# Tuning a minibinder against a DUF1877 family protein

The target is a DUF1877 family protein from Actinoplanes, possibly a single domain of it. The binding site is a mostly helical surface plus neighbouring strands and loops, mixing nonpolar and charged side chains.

Target sequence: MSLLGEFRRLPADLLEEIRATPRDAYDRLADLDDMLDLDRSWERLAKLIDRTGFPLNPITAGTPFPDEHHAFGRAGGSRALTIEEVAAAAERLSQVPFDVLQANLRPLLETEPISPQSFESQMLGWPFDPRLDVNRLKAEREQAVRITLAGSYSDLVRFFCVAAEKQDCTVFWVE

The binder has 75 residues and meets the site with two helices.

Starting sequence: RRRRRRPPTSPIDQFIEDVFDEIEYFYKTVVRILKVAADNGSGGFTPEEYIRAAKTELDALLFRIQFLIQQFLSQ

Computed backbone of the complex, before any changes:
Amino acid sequence: MSLLGEFRRLPADLLEEIRATPRDAYDRLADLDDMLDLDRSWERLAKLIDRTGFPLNPITAGTPFPDEHHAFGRAGGSRALTIEEVAAAAERLSQVPFDVLQANLRPLLETEPISPQSFESQMLGWPFDPRLDVNRLKAEREQAVRITLAGSYSDLVRFFCVAAEKQDCTVFWVE
Amino acid sequence: RRRRRRPPTSPIDQFIEDVFDEIEYFYKTVVRILKVAADNGSGGFTPEEYIRAAKTELDALLFRIQFLIQQFLSQ
């Protein structure tokens, strides 16, 4: 089962209200309408942002929310960004076009582990068919991933710009 | 799909859920490709590149379903 990453944005007052009822945090956050679904793209996008060198990575940064004991989800648990962190992230996101991030895409994909379930694993792992144009298949996969991540990045930029305009906080987690 | 679903109660139910998850992911991915095309016009990618990306994702879906079928039949 693939891991799915998602955001919610909300006013600071509501964030503090939820922090005061930590056992209900997941249910209350999951019901909020102001959300961004990065689905399975969250991890690659986060890694591209790291490789590009953002001062703050909006996907991986922040503090455990509602606290260290009640953080939920996978991959290190749920994390919140303050109004100031959201504003800083939005400014940097709006200044950096995807073309800058995509320069690191091929190196990133080359570091990814081979999975028994992956298309590449079966095509490239079939060790004995010399008729496969491995380079063309890799290039086609890379291009499909690039287009999809361009969309995810655009959605991330838009979400954070709206959050900054409304002076909202964010919470990110992985299902 | 923001609320937890009931855990599958049988191997066939688990298989069906996994297939639906892959189809949903494919759908979301194609929608995302179409949004990139719509938002950017030519957007740094050509119409052929968008079509090829969609075909690549379709091939990936079919491959993942084949894997799930093989896994289920081996139980």

All structures and outcomes here are computed rather than measured, so real binding may differ. Each design makes its replacements in the running best, which is initially the starting binder.

## 1. Y25Q/Y50N

Two binder tyrosines become smaller amides. Tyr25, on helix 1, lies against the target's Asp39 and Arg40, while Tyr50, on helix 2, rests on its Ile147. For Y25Q/Y50N, the model expects binding to fall sharply. No reliable bound arrangement emerges, so there are no new contacts to read. Losing aromatic surface is a plausible cause, though neither replacement can be singled out.

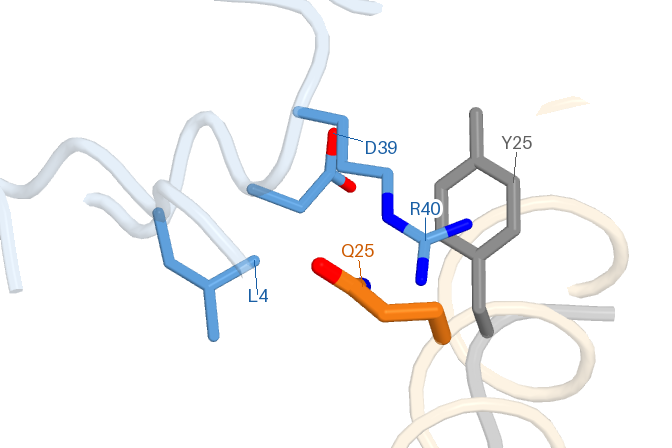
Y25Q near target Leu4, Asp39 and Arg40, with the old side chain gray, the new one orange and target residues blue. Each close-up shows one of several predicted models, with close polar atoms joined by dashes; the text counts only contacts that most of the models share.

## 2. F45E/Y50I

Phe45, in the loop between the binder's helices, covers the target's Gln143, Arg146 and Ile147, sharing that isoleucine with binder Tyr50. From what the model says, F45E/Y50I likely diminishes binding a great deal. The binder cannot be placed with any certainty. A carboxylate and a shorter branched chain probably make a poor substitute for aromatic rings around a nonpolar target residue.

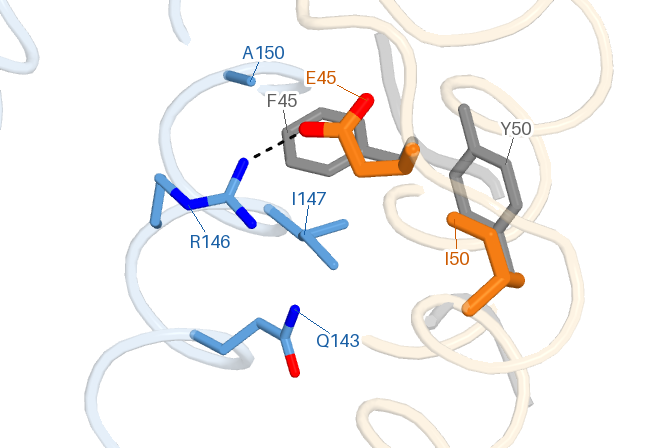
F45E/Y50I beside target Gln143, Arg146, Ile147 and Ala150.

## 3. Y25L/D59Y

Leucine replaces the binder's Tyr25, which leans on target Asp39 and Arg40, and tyrosine replaces Asp59 of helix 2, which grazes target Phe119. Applied to this binder, Y25L/D59Y yields a looser predicted complex. Leu25 contacts the target's Leu4 and Arg40 but leaves Asp39, and Tyr59 finds no lasting partner. Leucine may be a poor match for this charged patch, although the tyrosine could also contribute.

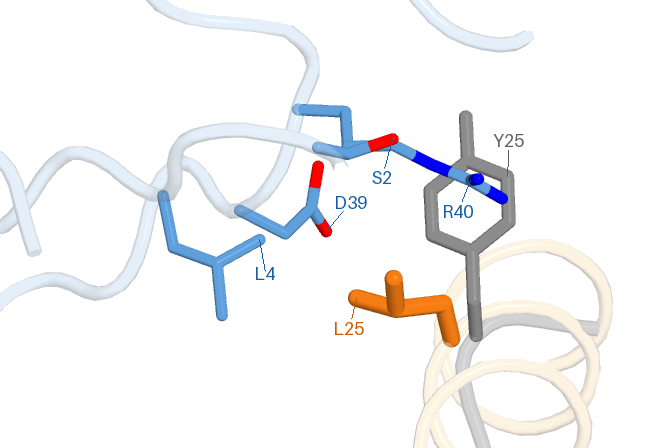
Y25L among target Ser2, Leu4, Asp39 and Arg40.

## 4. D21M/E22D

On binder helix 1, Asp21 only brushes the target's Met1 and Arg40, whereas Glu22 forms a salt bridge with that arginine. If D21M/E22D goes ahead, the running best is predicted to remain by far the better binder. There is no dependable pose to inspect. Aspartate keeps glutamate's charge but is one methylene shorter, so it may struggle to reach the arginine, and the methionine removes a negative charge nearby.

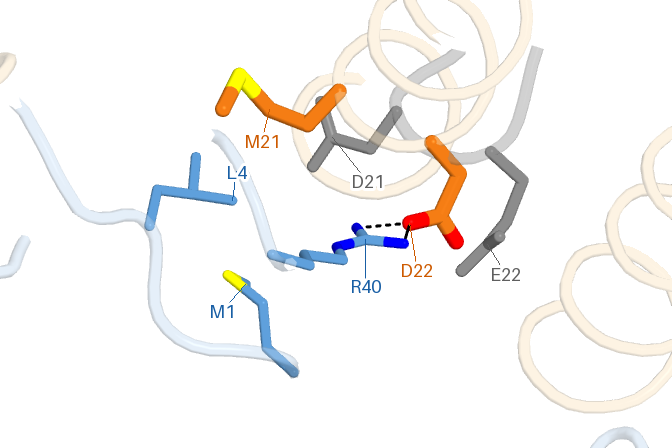
D21M/E22D with target Met1, Leu4 and Arg40.

## 5. E49L

Glu49, on binder helix 2, hydrogen bonds to the target's Gln143. For E49L, the model expects binding to drop steeply. The leucine lies against target Gln143 and Ile147, but its side chain cannot hydrogen bond. Since this replacement comes alone, it suggests that extra nonpolar contact does not make up for losing a polar group here.

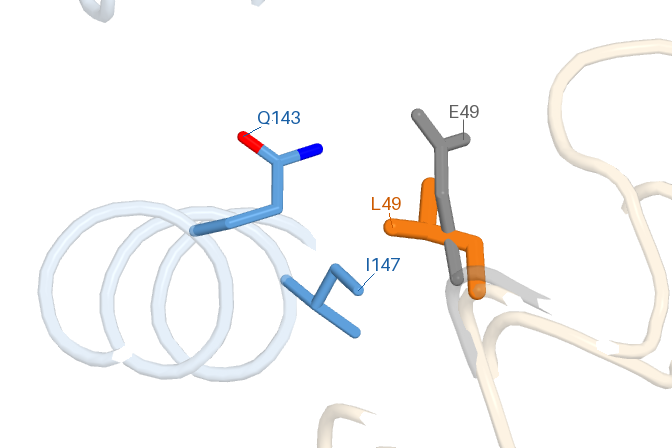
E49L next to target Gln143 and Ile147.

## 6. E49Q

The same binder glutamate, hydrogen bonded to target Gln143, now becomes its neutral amide. From what the model says, E49Q likely has little effect on binding, and the starting binder stays the running best. Gln49 only skims the target's Gln143 and Ile147, and binder Phe67 comes off target Gln117. Neither the charge nor that particular hydrogen bond seems essential, so leucine's problem may be its greasiness or branched shape.

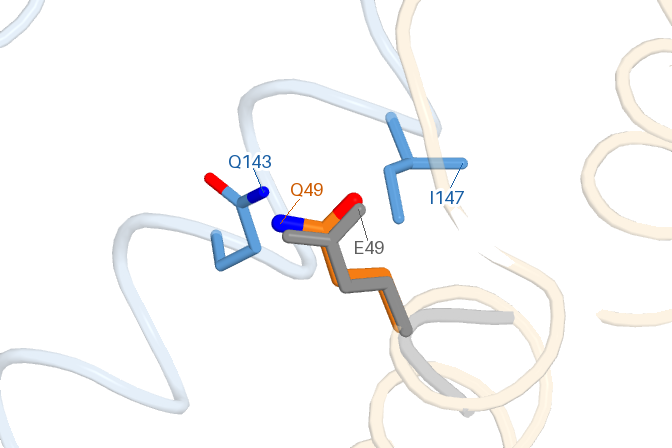
E49Q next to target Gln143 and Ile147.

## 7. R2E/K28R

Arg2, in the binder's N-terminal tail, makes glancing contact with target Arg8, Tyr26 and Ala30. Lys28, on helix 1, forms a salt bridge with target Asp37. Applied to this binder, R2E/K28R is predicted to yield a looser binder. Arg28 keeps the bridge, Glu2 has no persistent contact, and binder Phe67 leaves target Gln117. These small shifts do not clearly explain the loss.

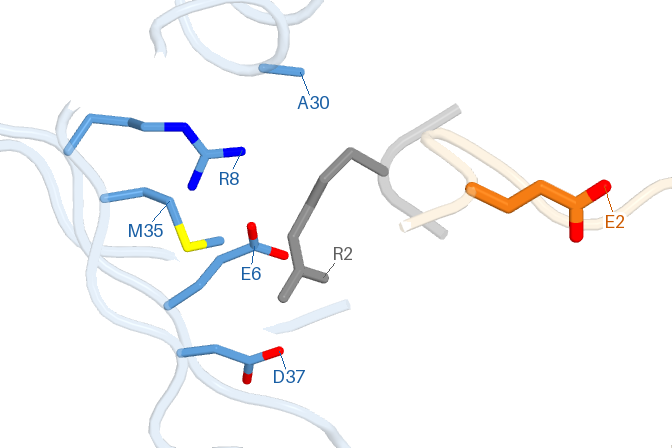
R2E with target Glu6, Arg8, Ala30, Met35 and Asp37.

## 8. Y25H/T56V

The binder's Tyr25, against target Asp39 and Arg40, becomes histidine, and Thr56 of helix 2, against target Ala144, becomes valine. If Y25H/T56V goes ahead, the running best is expected to be outperformed, so both replacements carry forward.

His25 hydrogen bonds to the target's Asp39 while still lying on Arg40, and Val56 touches its Glu140 as well as Ala144. Histidine offers a compact polar ring to a charged patch, and valine trades a hydroxyl for a methyl beside a nonpolar alanine. Either or both could account for the gain.

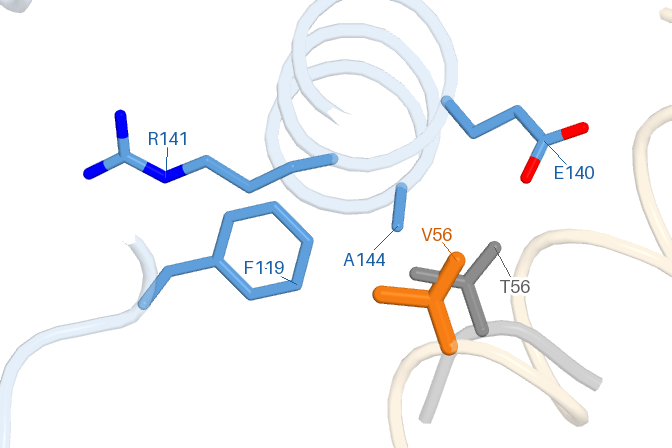
T56V among target Phe119, Glu140, Arg141 and Ala144.

## 9. E22K/Y50G

This design reverses the charge of binder Glu22, the partner of target Arg40, and removes the Tyr50 side chain from target Ile147. For E22K/Y50G, the model expects binding to fall a long way.

Lys22 merely grazes target Gln117, and Gly50 holds no contact. The binder's Phe45 and Glu49 both lose their contacts with target Gln143, and its Arg32 leaves target Thr148. New contacts from binder His25, Thr29 and Gln70 to target Arg40, Thr148 and Trp126, respectively, apparently cannot offset the missing bridge and ring. Glycine may also destabilize the helix.

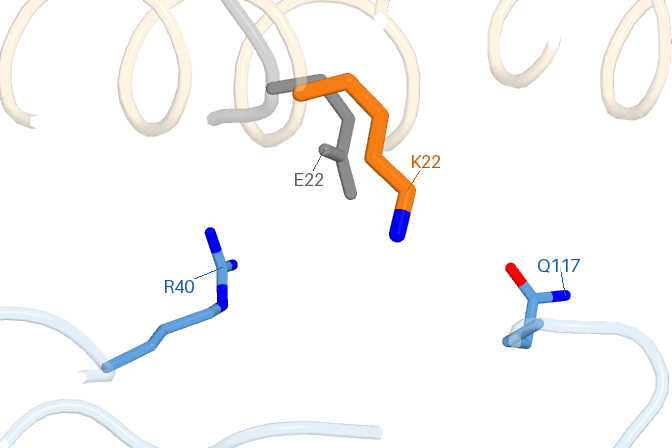
E22K with target Arg40 and Gln117.

## 10. H25Q/I33N

On binder helix 1, His25 hydrogen bonds to target Asp39 and rests on Arg40, while Ile33 meets target Ile147. From what the model says, H25Q/I33N likely diminishes binding.

Gln25 touches the target's Leu4 and hydrogen bonds to Arg40 instead of Asp39. Asn33 stays on target Ile147 and hydrogen bonds to Thr148, and nearby packing shuffles. New hydrogen bonds need not help: an amide against isoleucine probably pays a price for shedding water, and the lost bond to Asp39 may matter too.

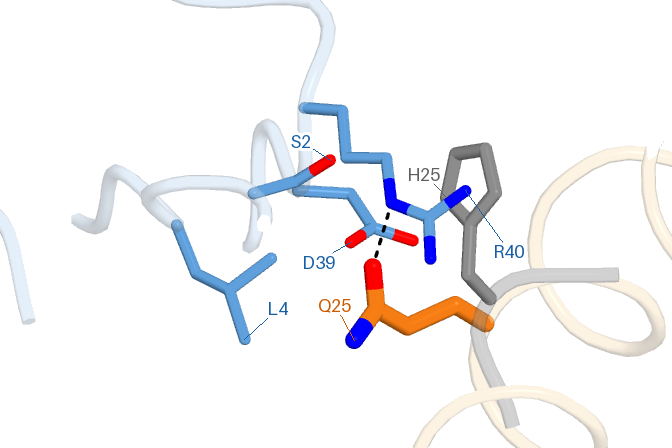
H25Q among target Ser2, Leu4, Asp39 and Arg40.

## 11. R32I

Arg32, on binder helix 1, forms a salt bridge with the target's Asp155, hydrogen bonds to its Ser152 and the backbone of its Asp37, and lies across Thr148, Gly151 and Ser152. Applied to this binder, R32I yields a tighter predicted complex and becomes the running best.

Ile32 keeps only the packing against target Thr148 and Gly151, so the contacts alone do not explain the gain. A compact hydrophobe may suit the shallow surface at a helical glycine, whereas arginine's polar bonds may not repay the cost of desolvating and immobilizing it.

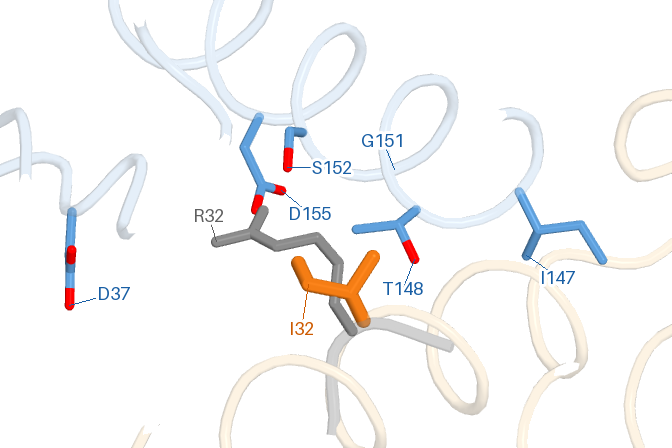
R32I with target Asp37, Thr148, Gly151, Ser152 and Asp155.

## 12. R1K/S74A

Arg1 and Ser74 sit at opposite ends of the binder chain, and neither consistently touches the target. If R1K/S74A goes ahead, the running best is predicted to be roughly matched, so the pair is left behind. The new side chains stay clear too, which fits mild replacements outside the interface.

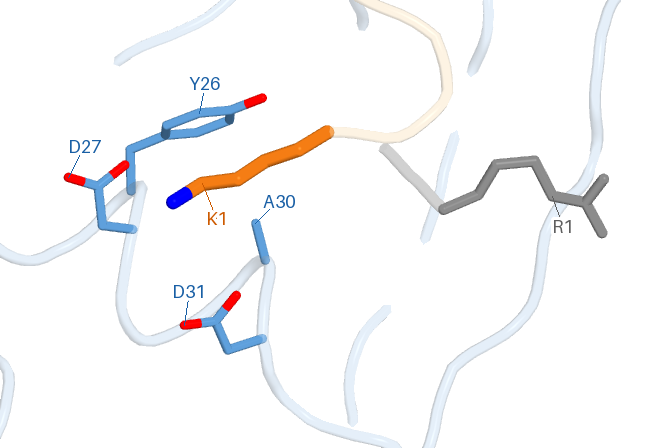
R1K near target Tyr26, Asp27, Ala30 and Asp31, with the old binder overlaid on the new pose.

## 13. G43Y/A60D

Gly43, at the end of binder helix 1, has no stable target contact, and Ala60, on helix 2, touches target Phe119. For G43Y/A60D, the model expects binding to rise, and both are kept.

Tyr43 reaches the target's Ala150, while Asp60 settles on no partner and binder Phe67 loses contact with target Pro116. The ring plausibly extends the edge of the interface, but an electrostatic contribution from the aspartate cannot be excluded.

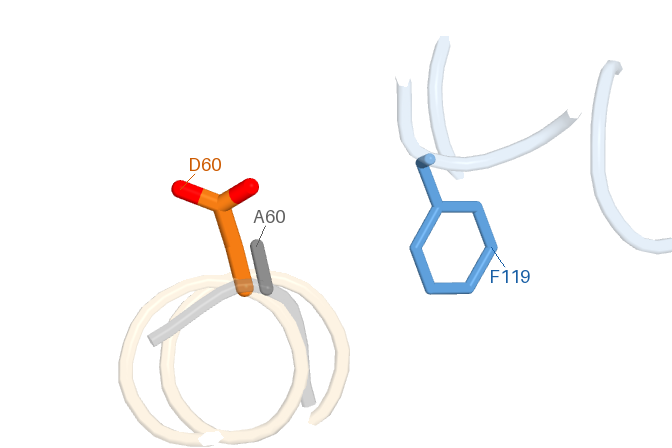
A60D with target Phe119.

## 14. E22Y/R52Y

Tyrosines replace two salt-bridging binder residues: Glu22, paired with target Arg40, and Arg52 of helix 2, paired with target Glu140. From what the model says, E22Y/R52Y likely weakens binding severely.

Tyr22 turns to target Met1, and Tyr52 still lies on Glu140 but offers it no countercharge. The binder shifts, taking its Phe45 off target Gln143 and its Val56 off Glu140. The charge pairs probably help hold the helices in register, though their separate shares are unknown.

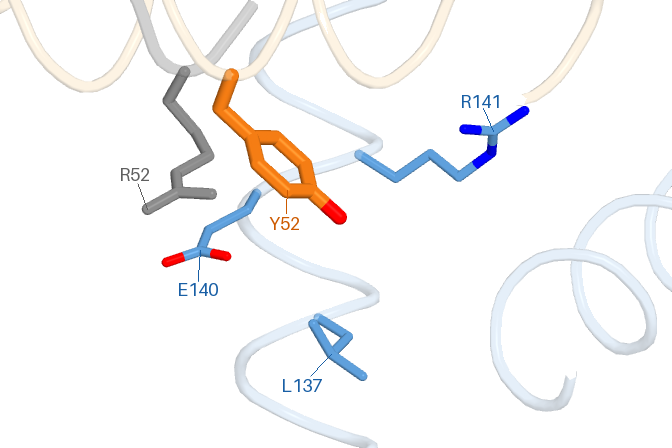
R52Y beside target Leu137, Glu140 and Arg141.

## 15. E49Q

In the current running best, Glu49 both rests against and hydrogen bonds to the target's Gln143. Applied to this binder, E49Q yields about the same predicted affinity and is not adopted. Gln49 retains the packing without the hydrogen bond, again suggesting that a polar side chain of this shape is enough.

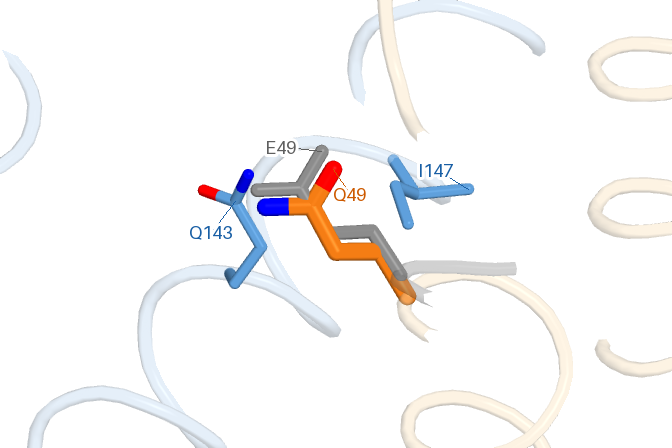
E49Q alongside target Gln143 and Ile147.

## 16. R1K/D59N

The binder's Arg1 has no regular partner, and its Asp59 only skims target Phe119. If R1K/D59N goes ahead, the running best is expected to be about equalled, so it stays in place. Lys1 brushes the target's Ala30 and Asp31, and Asn59 has no lasting contact. Both positions seem too peripheral for such conservative replacements to matter.

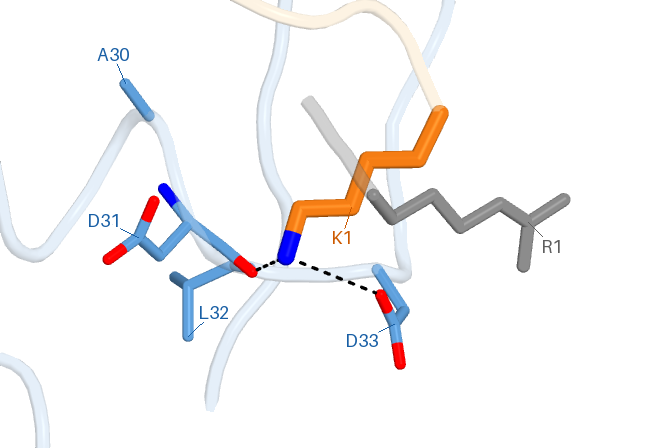
R1K near target Ala30, Asp31, Leu32 and Asp33, with the old binder superimposed on the new pose.

## 17. D21R/A53L

Binder Asp21 lightly touches target Arg40, and Ala53, on helix 2, sits against target Ala144. For D21R/A53L, the model expects binding to fall heavily.

Arg21 grazes the target's Leu4 and Arg40, and Leu53 spreads over its Gln143, Ala144 and Ile147. Meanwhile, binder Phe45 loses target Arg146, and Tyr50 loses Ile147. Salt bridges appear from binder Arg3 and Asp60 to target Asp31 and Arg141, respectively, but binder Arg64 also approaches that arginine. Leucine may be wedging its aromatic neighbours away, and a new positive charge near target Arg40 could add repulsion.

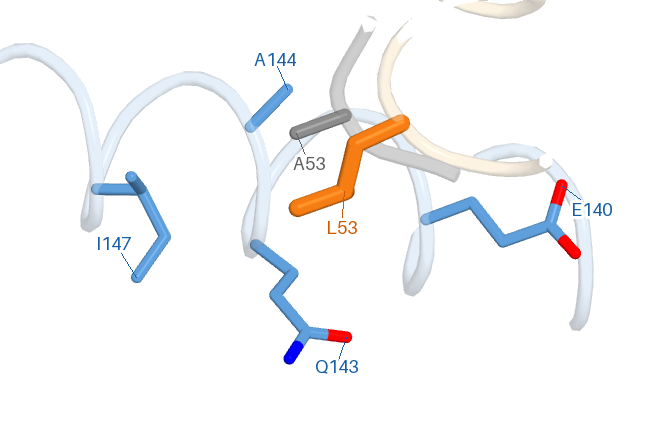
A53L among target Glu140, Gln143, Ala144 and Ile147.

## What this target wants

The overall best is design 13, which carries Y25H/R32I/G43Y/T56V/A60D. It is predicted to bind far better than the starting binder, with a confidently modelled interface.

Final sequence: RRRRRRPPTSPIDQFIEDVFDEIEHFYKTVVIILKVAADNGSYGFTPEEYIRAAKVELDDLLFRIQFLIQQFLSQ

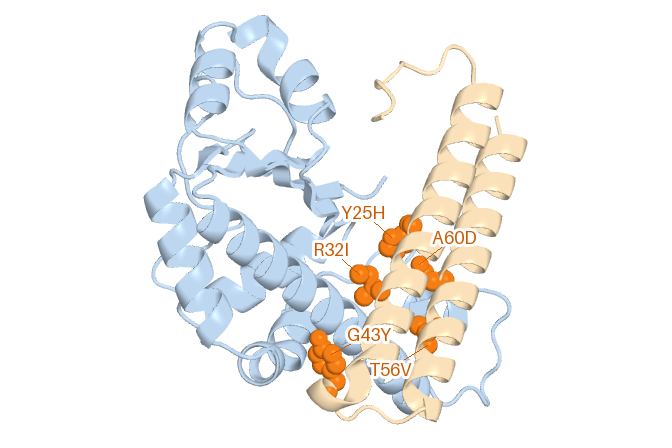
The whole final complex, with the target pale blue, the binder pale orange and side chains that differ from the start as orange spheres.

The predictions favor a fitted, largely nonpolar cover over the target helix running from Glu140 to Gly151. The binder's Ile33, Val36, Phe45 and Tyr50 surround target Ile147, while its small Ala53 and Val56 meet target Ala144. Isoleucine at binder position 32, facing target Thr148 and Gly151, is the only gain traced to a single replacement. His25 with Val56, and Tyr43 with Asp60, are supported only as pairs.

Around that core, the predictions favor complementary polar groups: on the binder, glutamate at 22 for target Arg40, histidine at 25 for Asp39, a positive charge at 28 for Asp37, and arginine at 52 for Glu140. Binder position 49 accepts glutamate or glutamine, but leucine is strongly disfavored.

The other warnings come from paired replacements and are less certain. The predictions argue against stripping the binder's rings at 45 and 50, putting a polar residue at 33, enlarging Ala53, or shortening, reversing or removing the acid at 22. They also argue against chasing new contacts at the expense of the packing around the target's Ile147.